Client: This site on a GCN5-related N-acetyltransferase mixes charged side chains with hydrophobic patches and exposed backbone. How can an antibody Fv satisfy all three?

Target: MNVRKAIIKDIDGIMKIIEEAKAFLKEQGIDQWQNGSPNNEIILNDIKKEQGYVFEENQEIIAYMALCYGEDESYHKVYDGEWQCPNSIYGTIHRTAISSSYRGKGIARRLFQAAEDLCVNQRMESIRIDTHPNNELMKHLIIREGYQPCGYILLQQDGTKRLVYEKKLI

Starting Fv: VH: QVQLQESGPGLVKPSQTLSLTCSFSGFSLSNNRVAMGWIRQPSGKGLEWLAHIYAFDYAFYNPSLKSRLTISKDTSKNQVSLKITSVTAADTAVYFCARLSGDDDGFDSWGQGTLVTVSS VL: DIQMTQSTSSLSASVGDRVTITCRASQSISNYLNWYQQKPGKAVKLLIYWASNLQSGVPSRFSGSGSGTDYTLTISSLQQEDFATYFCQQDYTLLWTFGQGTKLEIK

Predicted starting complex, target first:
């Protein structure tokens, strides 16, 4: 498995995985990503900002994430908890998706490890992620990777609640 | 090298609190991906997960038993403990502690188990 | 709550036989399934994680397969030491559940 920055020609492969993830969330009754987002424009913006990453196996895109360095405005106010490292310089994992053919095969661990290694290389002191309160699988995966629960936030774009997690890197 | 050893009272009277301790060696709970759990098995029956706890003191409990369970850890002693309140004959079982190493997605190390009998 | 069902509670076989043990989840668990072996007087042993990944030190005659709700543990050629009780367990959520167990006995 190879990890690299996403480029514009990857968009079709990335969107295939995103649509699979939307269908999976819908099948599980999770009201996340069911309003047309993420869409092509959001992923192209990730690529333009050099924040998108693809995971390849046999020249096939099998996973995607956005990795953002620096403050996220949605993360300024945490409810029913607090950040483990409130003053840290941090990276944030967004828009994770894994091909349906590769679920339960350790790809999620590789995704988290790649994000953490990239954050360490960029001298981030911690790494953060959020997930929908009803996404039991993602909550499990985040905890299994050693992220500490920190409470919840309200997303800037629509005010929806997300559970937040942090892992100290340094 | 990884070793887990359960200790418990052997016999407990109904309505009392059952206290169990797991002593472990060959690893530490300093890695946030490591967790310690308790699983029980009544005689001739299957395995039932009770609780587990991560290095960062976040614990998870079997919902059917949650009101009666408390899991805790003492990292300085390499110990994890479980309390079960208001016990009945249904709590008679062999109690196992087990480790989630963080390298695999299963309980990769188990103790030998300790029998607890609830009897008047 | 995810129920795990092993419909066969006991199975008789001979050394050298190919044996299949099945496990069904009450909902799709996306290969987040583990298999364990239990022998009297011995520690429980993890055999398979992520439905098909062989734990280190486990003989290659053990294999796991399946997807969605239906999962299988296979022992390709039984050895004397393989007579034991086998449990499946889901870890799709943080609220883990086990199957009831399948006891594999000497014919």
């Amino acid at each position: 498995m190879n990890v690299r920055k996403a480029i514009i020609k990857d968009i079709d492969g990335i969107m295939k995985i995103i649509e699979e993830a939307k269908a999976f969330l819908k099948e599980q009754g999770i009201d996340q990503w069911q309003n047309g987002s993420p869409n092509n424009e959001i992923i192209l913006n990730d690529i333009k900002k050099e924040q998108g990453y693809v995971f390849e196996e046999n020249q096939e895109i099998i996973a995607y994430m956005a990795l953002c360095y620096g403050e996220d405005e949605s993360y300024h106010k945490v409810y029913d908890g607090e950040w483990q490292c409130p003053n840290s310089i941090y990276g944030t994992i967004h828009r994770t998706a894994i091909s349906s053919s590769y679920r339960g095969k350790g790809i999620a661990r590789r995704l988290f490890q790649a994000a953490e290694d990239l954050c360490v290389n960029q001298r981030m002191e911690s790494i953060r992620i959020d997930t929908h309160p009803n996404n039991e699988l993602m909550k499990h995966l985040i905890i299994r990777e050693g992220y500490q629960p920190c409470g919840y936030i309200l997303l800037q774009q629509d005010g929806t609640k997300r559970l937040v997690y942090e892992k100290k890197l340094i | 090298q990884v070793q887990l050893q359960e200790s418990g009272p052997g016999l407990v009277k109904p309505s009392q609190t059952l206290s169990l301790t797991c002593s472990f060696s060959g690893f530490s709970l300093s890695n946030n991906r490591v967790a310690m759990g308790w699983i029980r098995q009544p005689s001739g029956k299957g395995l039932e997960w009770l609780a587990h706890i991560y290095a960062f003191d976040y614990a998870f409990y079997n919902p059917s038993l949650k009101s009666r369970l408390t899991i805790s850890k003492d990292t300085s002693k390499n110990q994890v403990s479980l309390k079960i309140t208001s016990v009945t004959a249904a709590d008679t079982a062999v109690y196992f502690c087990a480790r989630l190493s963080g390298d695999d997605d299963g309980f990769d190390s188990w103790g030998q188990g300790t029998l607890v009998t609830v009897s008047s | 709550d995810i129920q795990m069902t092993q419909s066969t509670s006991s199975l008789s076989a001979s050394v050298g036989d190919r044996v299949t043990i099945t496990c069904r989840a009450s909902q799709s668990i996306s290969n987040y399934l583990n298999w364990y072996q239990q022998k009297p007087g011995k520690a429980v042993k993890l055999l398979i994680y992520w439905a098909s990944n062989l734990q280190s030190g486990v003989p290659s005659r053990f294999s796991g397969s399946g997807s969605g709700t239906d999962y299988t543990l296979t022992i390709s050629s039984l050895q004397q030491e393989d007579f034991a009780t086998y449990f499946c367990q889901q870890d799709y959520t943080l609220l883990w559940t086990f199957g009831q167990g399948t006891k594999l006995e000497i014919k």

Consultant: It needs complementary charges, nonpolar packing and well-placed hydrogen bonds. All structures and binding effects here are inferred by computation, not observed. Binder residues carry HC or LC for heavy or light chain, numbered sequentially along each; unprefixed residues are the target's.

Client: Is the first step, HC Asp105Glu/LC Leu94Gly, bad news for binding?

Consultant: No, it is predicted to be good news, and becomes the working design. HC Glu105 keeps the salt bridges to Arg109 and Arg144. LC Gly94 trades packing against His140 and Ile143 for a backbone hydrogen bond to His140, while LC Thr93 loses its own. Neither substitution can be credited alone.

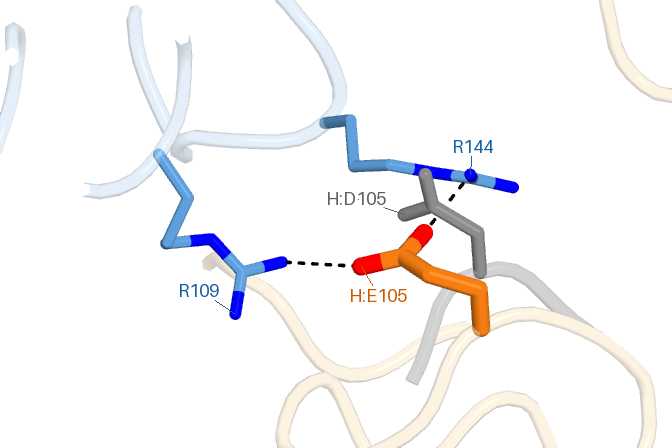
HC Asp105Glu, with the old side chain gray, the new one orange, and target Arg109 and Arg144 blue. These views use one predicted model apiece and draw its polar contacts as dashes; the discussion ignores those that don't recur across predictions.

Client: Is LC Ser30Arg/LC Gly94Pro an upgrade or a downgrade?

Consultant: A large predicted downgrade, with no reliable binding pose. LC Ser30 grazes Phe24, Arg103 and Gly104, so arginine there may meet repulsion. Proline constrains the backbone and could disrupt the bond from LC Gly94 to His140.

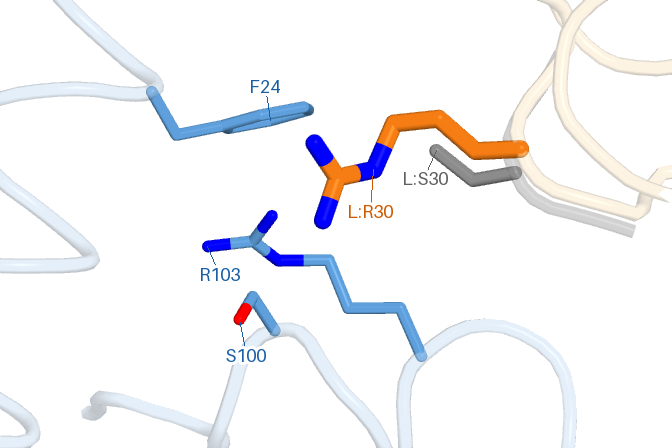
LC Ser30Arg laid onto the earlier design's pose, near target Phe24, Ser100 and Arg103.

Client: Tell me if HC Arg33His compromises binding.

Consultant: Yes, severely in the prediction, and the Fv cannot be placed with confidence. HC Arg33 lies against Arg109 and forms a salt bridge with Glu145. Histidine, shorter and mostly neutral, probably cannot sustain that pairing.

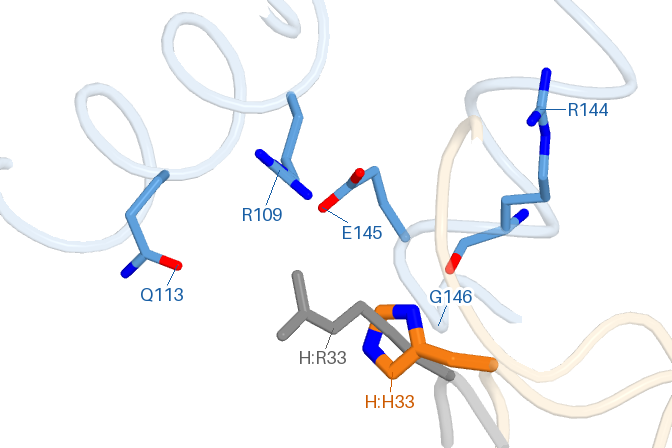
HC Arg33His among target Arg109, Gln113, Arg144, Glu145 and Gly146.

Client: In what direction, if any, would HC Asp104Ser move binding?

Consultant: Upward, as modelled, so it is carried forward. Neither side chain contacts the target steadily. Elsewhere, LC Asp91 gains a hydrogen bond to His140 and HC Tyr54 loses contact with Arg144. The effect may be indirect; the contacts leave it unexplained.

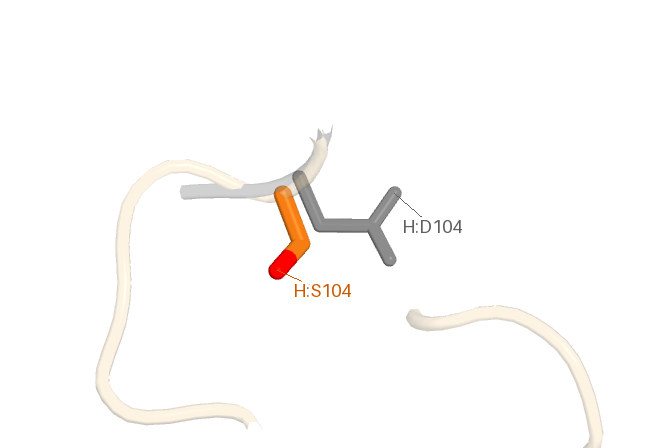
HC Asp104Ser, with no target residue near enough to draw.

Client: With HC Phe56Tyr/HC Tyr58Ile/LC Asn31Leu/LC Thr93Ser, does the binder become less sticky?

Consultant: Yes, it is expected to be far less sticky, and no dependable pose emerges. In the working design, HC Phe56 and HC Tyr58 cover Ile143, LC Asn31 bonds to the Arg103 backbone, and LC Thr93 makes only glancing contact. Losing a ring or the amide could hurt, but the blame cannot be divided.

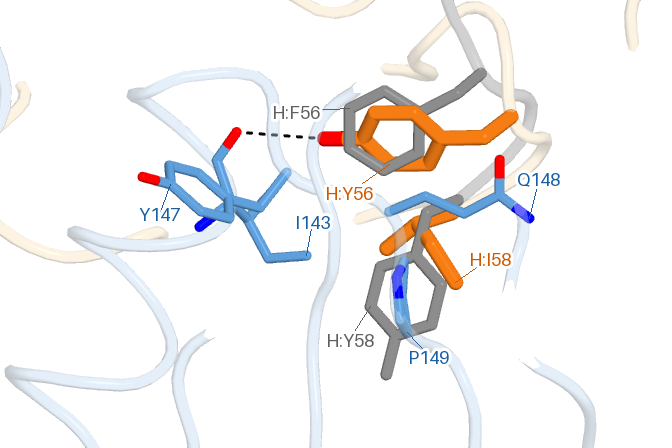
HC Phe56Tyr/HC Tyr58Ile beside target Ile143, Tyr147, Gln148 and Pro149.

Client: Is HC Phe56Tyr/LC Trp96Tyr bad news for binding?

Consultant: Neither good nor bad by prediction, so the working design stands. Where HC Phe56 only packs, HC Tyr56 adds hydrogen bonds to the backbone of Ile143 and Tyr147. LC Tyr96 rests on His140, as tryptophan does. Extra hydrogen bonds need not pay, since polar groups must give up water to form them.

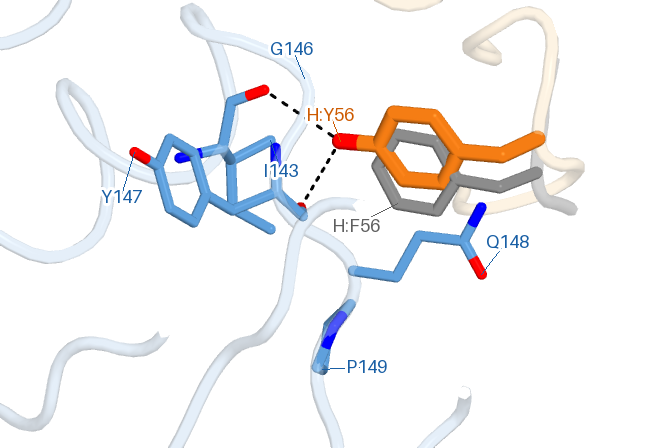
HC Phe56Tyr with target Ile143 and Gly146 through Pro149.

Client: Is HC Glu105Asp/LC Trp96Tyr an upgrade or a downgrade?

Consultant: A computed upgrade, and both substitutions stay. The restored HC Asp105 bridges Arg109 and Arg144 without glutamate's close approach to Glu145, and LC Tyr96 keeps the His140 contact. Less repulsion is a plausible reason, though the smaller ring may also contribute.

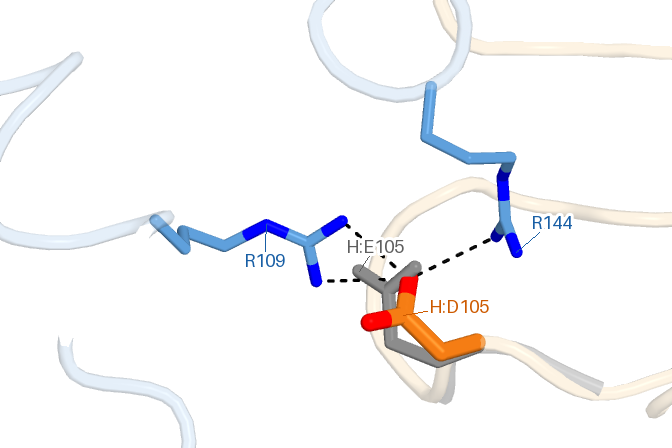
HC Glu105Asp facing target Arg109 and Arg144.

Client: Tell me if HC Asn32Lys/HC Phe56Tyr/HC Phe60Asp/HC Asp103Asn compromises binding.

Consultant: It doesn't; predicted binding strengthens, making this the working design. HC Lys32 bonds to the backbone of Lys168 in place of Gly146. HC Tyr56 gains hydrogen bonds to Ile143, Tyr147 and Gln148. HC Asp60 gives up packing on Ile143, while HC Asn103 keeps its backbone bond to Arg109. Nearby, HC Leu100 meets Arg144 and HC Asp105 loses its Arg109 bridge. The gain belongs to the whole set.

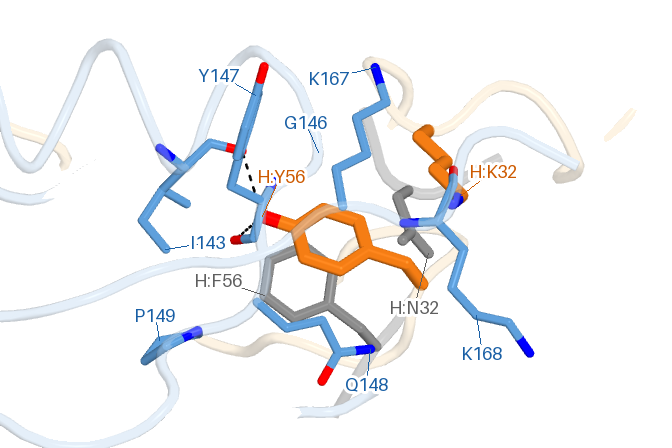
HC Phe56Tyr/HC Asn32Lys near target Ile143, Gly146 through Pro149, Lys167 and Lys168.

Client: Which way, if any, would LC Tyr92Pro/LC Thr93Leu move binding?

Consultant: Sharply downward in the model. Both new residues touch Leu137, but the hydrogen bond from LC Tyr92 to Gln28 disappears, as do bonds from LC Asp91 and LC Gly94 to His140. This suggests a distorted loop that the leucine's added packing cannot offset.

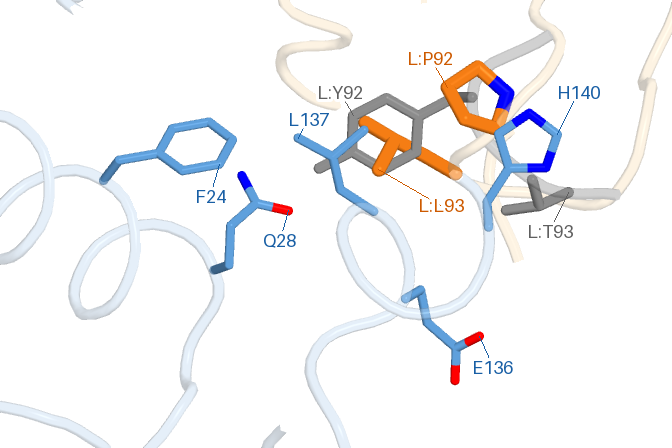
LC Tyr92Pro/LC Thr93Leu with target Phe24, Gln28, Glu136, Leu137 and His140.

Client: With HC Tyr56Met/LC Trp50Gln, does the binder become less sticky?

Consultant: Yes, it is predicted to be less sticky. HC Met56 loses the tyrosine's hydrogen bonds and touches only Gly146. LC Gln50 reaches only Gly104, whereas tryptophan spans Gly104 through Gly106. Broad rings probably suit these stretches because glycine leaves the backbone accessible.

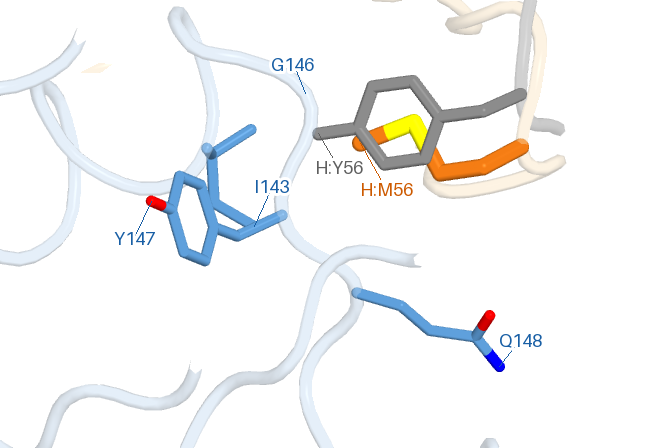
HC Tyr56Met beside target Ile143, Gly146, Tyr147 and Gln148.

Client: Is HC Tyr56Phe/LC Thr93Asn bad news for binding?

Consultant: No, computed binding is about level, and the working design is unchanged. HC Phe56 loses the hydrogen bonds but packs broadly over Ile143 and Gly146 through Pro149. LC Asn93, like threonine, just skims Glu136 and His140. The ring seems to matter more than its hydroxyl, although new contacts elsewhere may compensate.

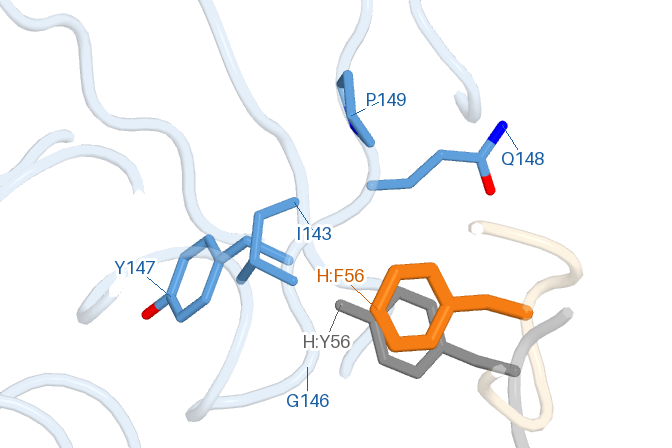
HC Tyr56Phe with target Ile143 and Gly146 through Pro149.

Client: Is HC Arg33Lys/LC Tyr96His an upgrade or a downgrade?

Consultant: A predicted downgrade. HC Lys33 keeps the Glu145 salt bridge and bonds to Gln113, but loses the backbone bond to Arg144 and approaches the like-charged Lys167. LC His96 has no steady hold on His140. Either substitution could be responsible.

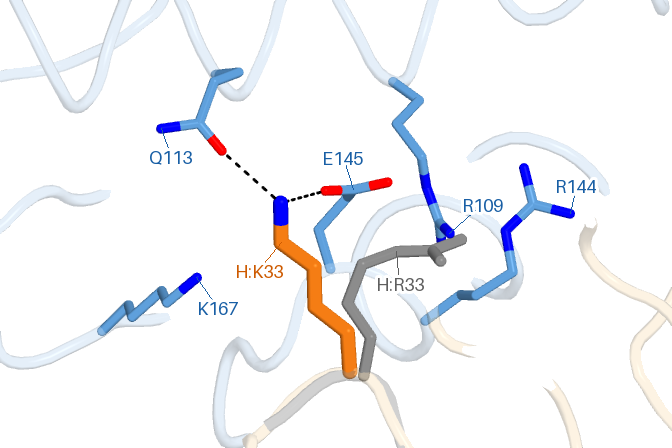
HC Arg33Lys among target Arg109, Gln113, Arg144, Glu145 and Lys167.

Client: Tell me if HC Leu100Tyr compromises binding.

Consultant: Yes, modelled binding weakens. Both side chains lie against Arg144, but with tyrosine, HC Arg33 and HC Ser101 lose their backbone bonds to it. The bulkier ring probably shifts Arg144, at a cost that a new salt bridge from LC Asp91 does not repay.

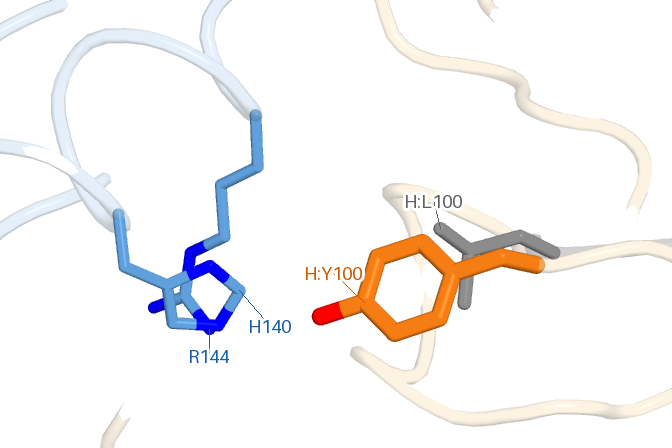
HC Leu100Tyr beside target His140 and Arg144.

Client: In what direction, if any, would HC Asn103Asp/LC Tyr92Phe move binding?

Consultant: It is expected to stay about put, so this step is not kept. HC Asp103 bonds to Arg109 through its backbone, just as asparagine does. LC Phe92 loses the Gln28 hydrogen bond but keeps Leu137 and adds Phe24, possibly an even trade.

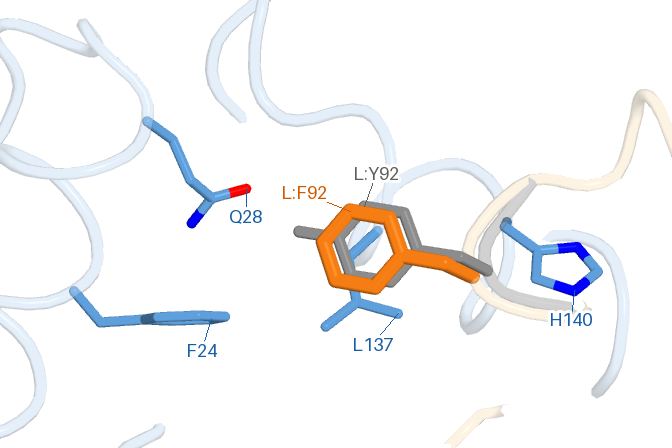
LC Tyr92Phe with target Phe24, Gln28, Leu137 and His140.

Client: Which design ranks highest overall?

Consultant: The working design from the eighth step, predicted to bind far better than the start, with a confidently modelled interface. It carries HC Asn32Lys/HC Phe56Tyr/HC Phe60Asp/HC Asp103Asn/HC Asp104Ser and LC Leu94Gly/LC Trp96Tyr.

Sequence: VH: QVQLQESGPGLVKPSQTLSLTCSFSGFSLSNKRVAMGWIRQPSGKGLEWLAHIYAYDYADYNPSLKSRLTISKDTSKNQVSLKITSVTAADTAVYFCARLSGNSDGFDSWGQGTLVTVSS VL: DIQMTQSTSSLSASVGDRVTITCRASQSISNYLNWYQQKPGKAVKLLIYWASNLQSGVPSRFSGSGSGTDYTLTISSLQQEDFATYFCQQDYTGLYTFGQGTKLEIK

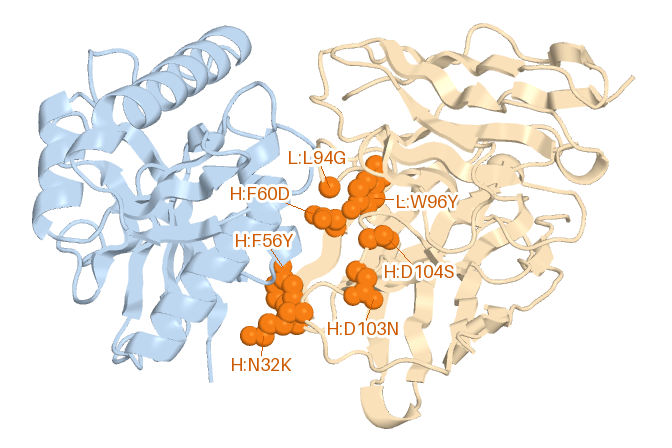
The whole complex, target pale blue and binder pale orange, with side chains that differ from the start as orange spheres.

Client: What does this target want from a binder?

Consultant: At the charged patch, the predictions favor HC Arg33 against Glu145, with HC Asp105 and HC Leu100 around Arg144. They favor aromatic rings over the nonpolar and glycine-bearing surfaces: HC Tyr54, HC Tyr58 and tyrosine or phenylalanine at HC position 56 around Ile143; LC Trp50 and LC Tyr32 at Gly104; and tyrosine or phenylalanine at LC position 92 on Leu137. LC Asn31 bonds to exposed backbone, while LC Asp91, LC Gly94 and LC Tyr96 hold His140.

They disfavor histidine at HC position 33 and tyrosine at HC position 100. Less certainly, since those substitutions come in combinations, they also argue against proline in the light-chain loop facing His140, and against nonaromatic replacements at HC positions 56 and 58 or LC position 50.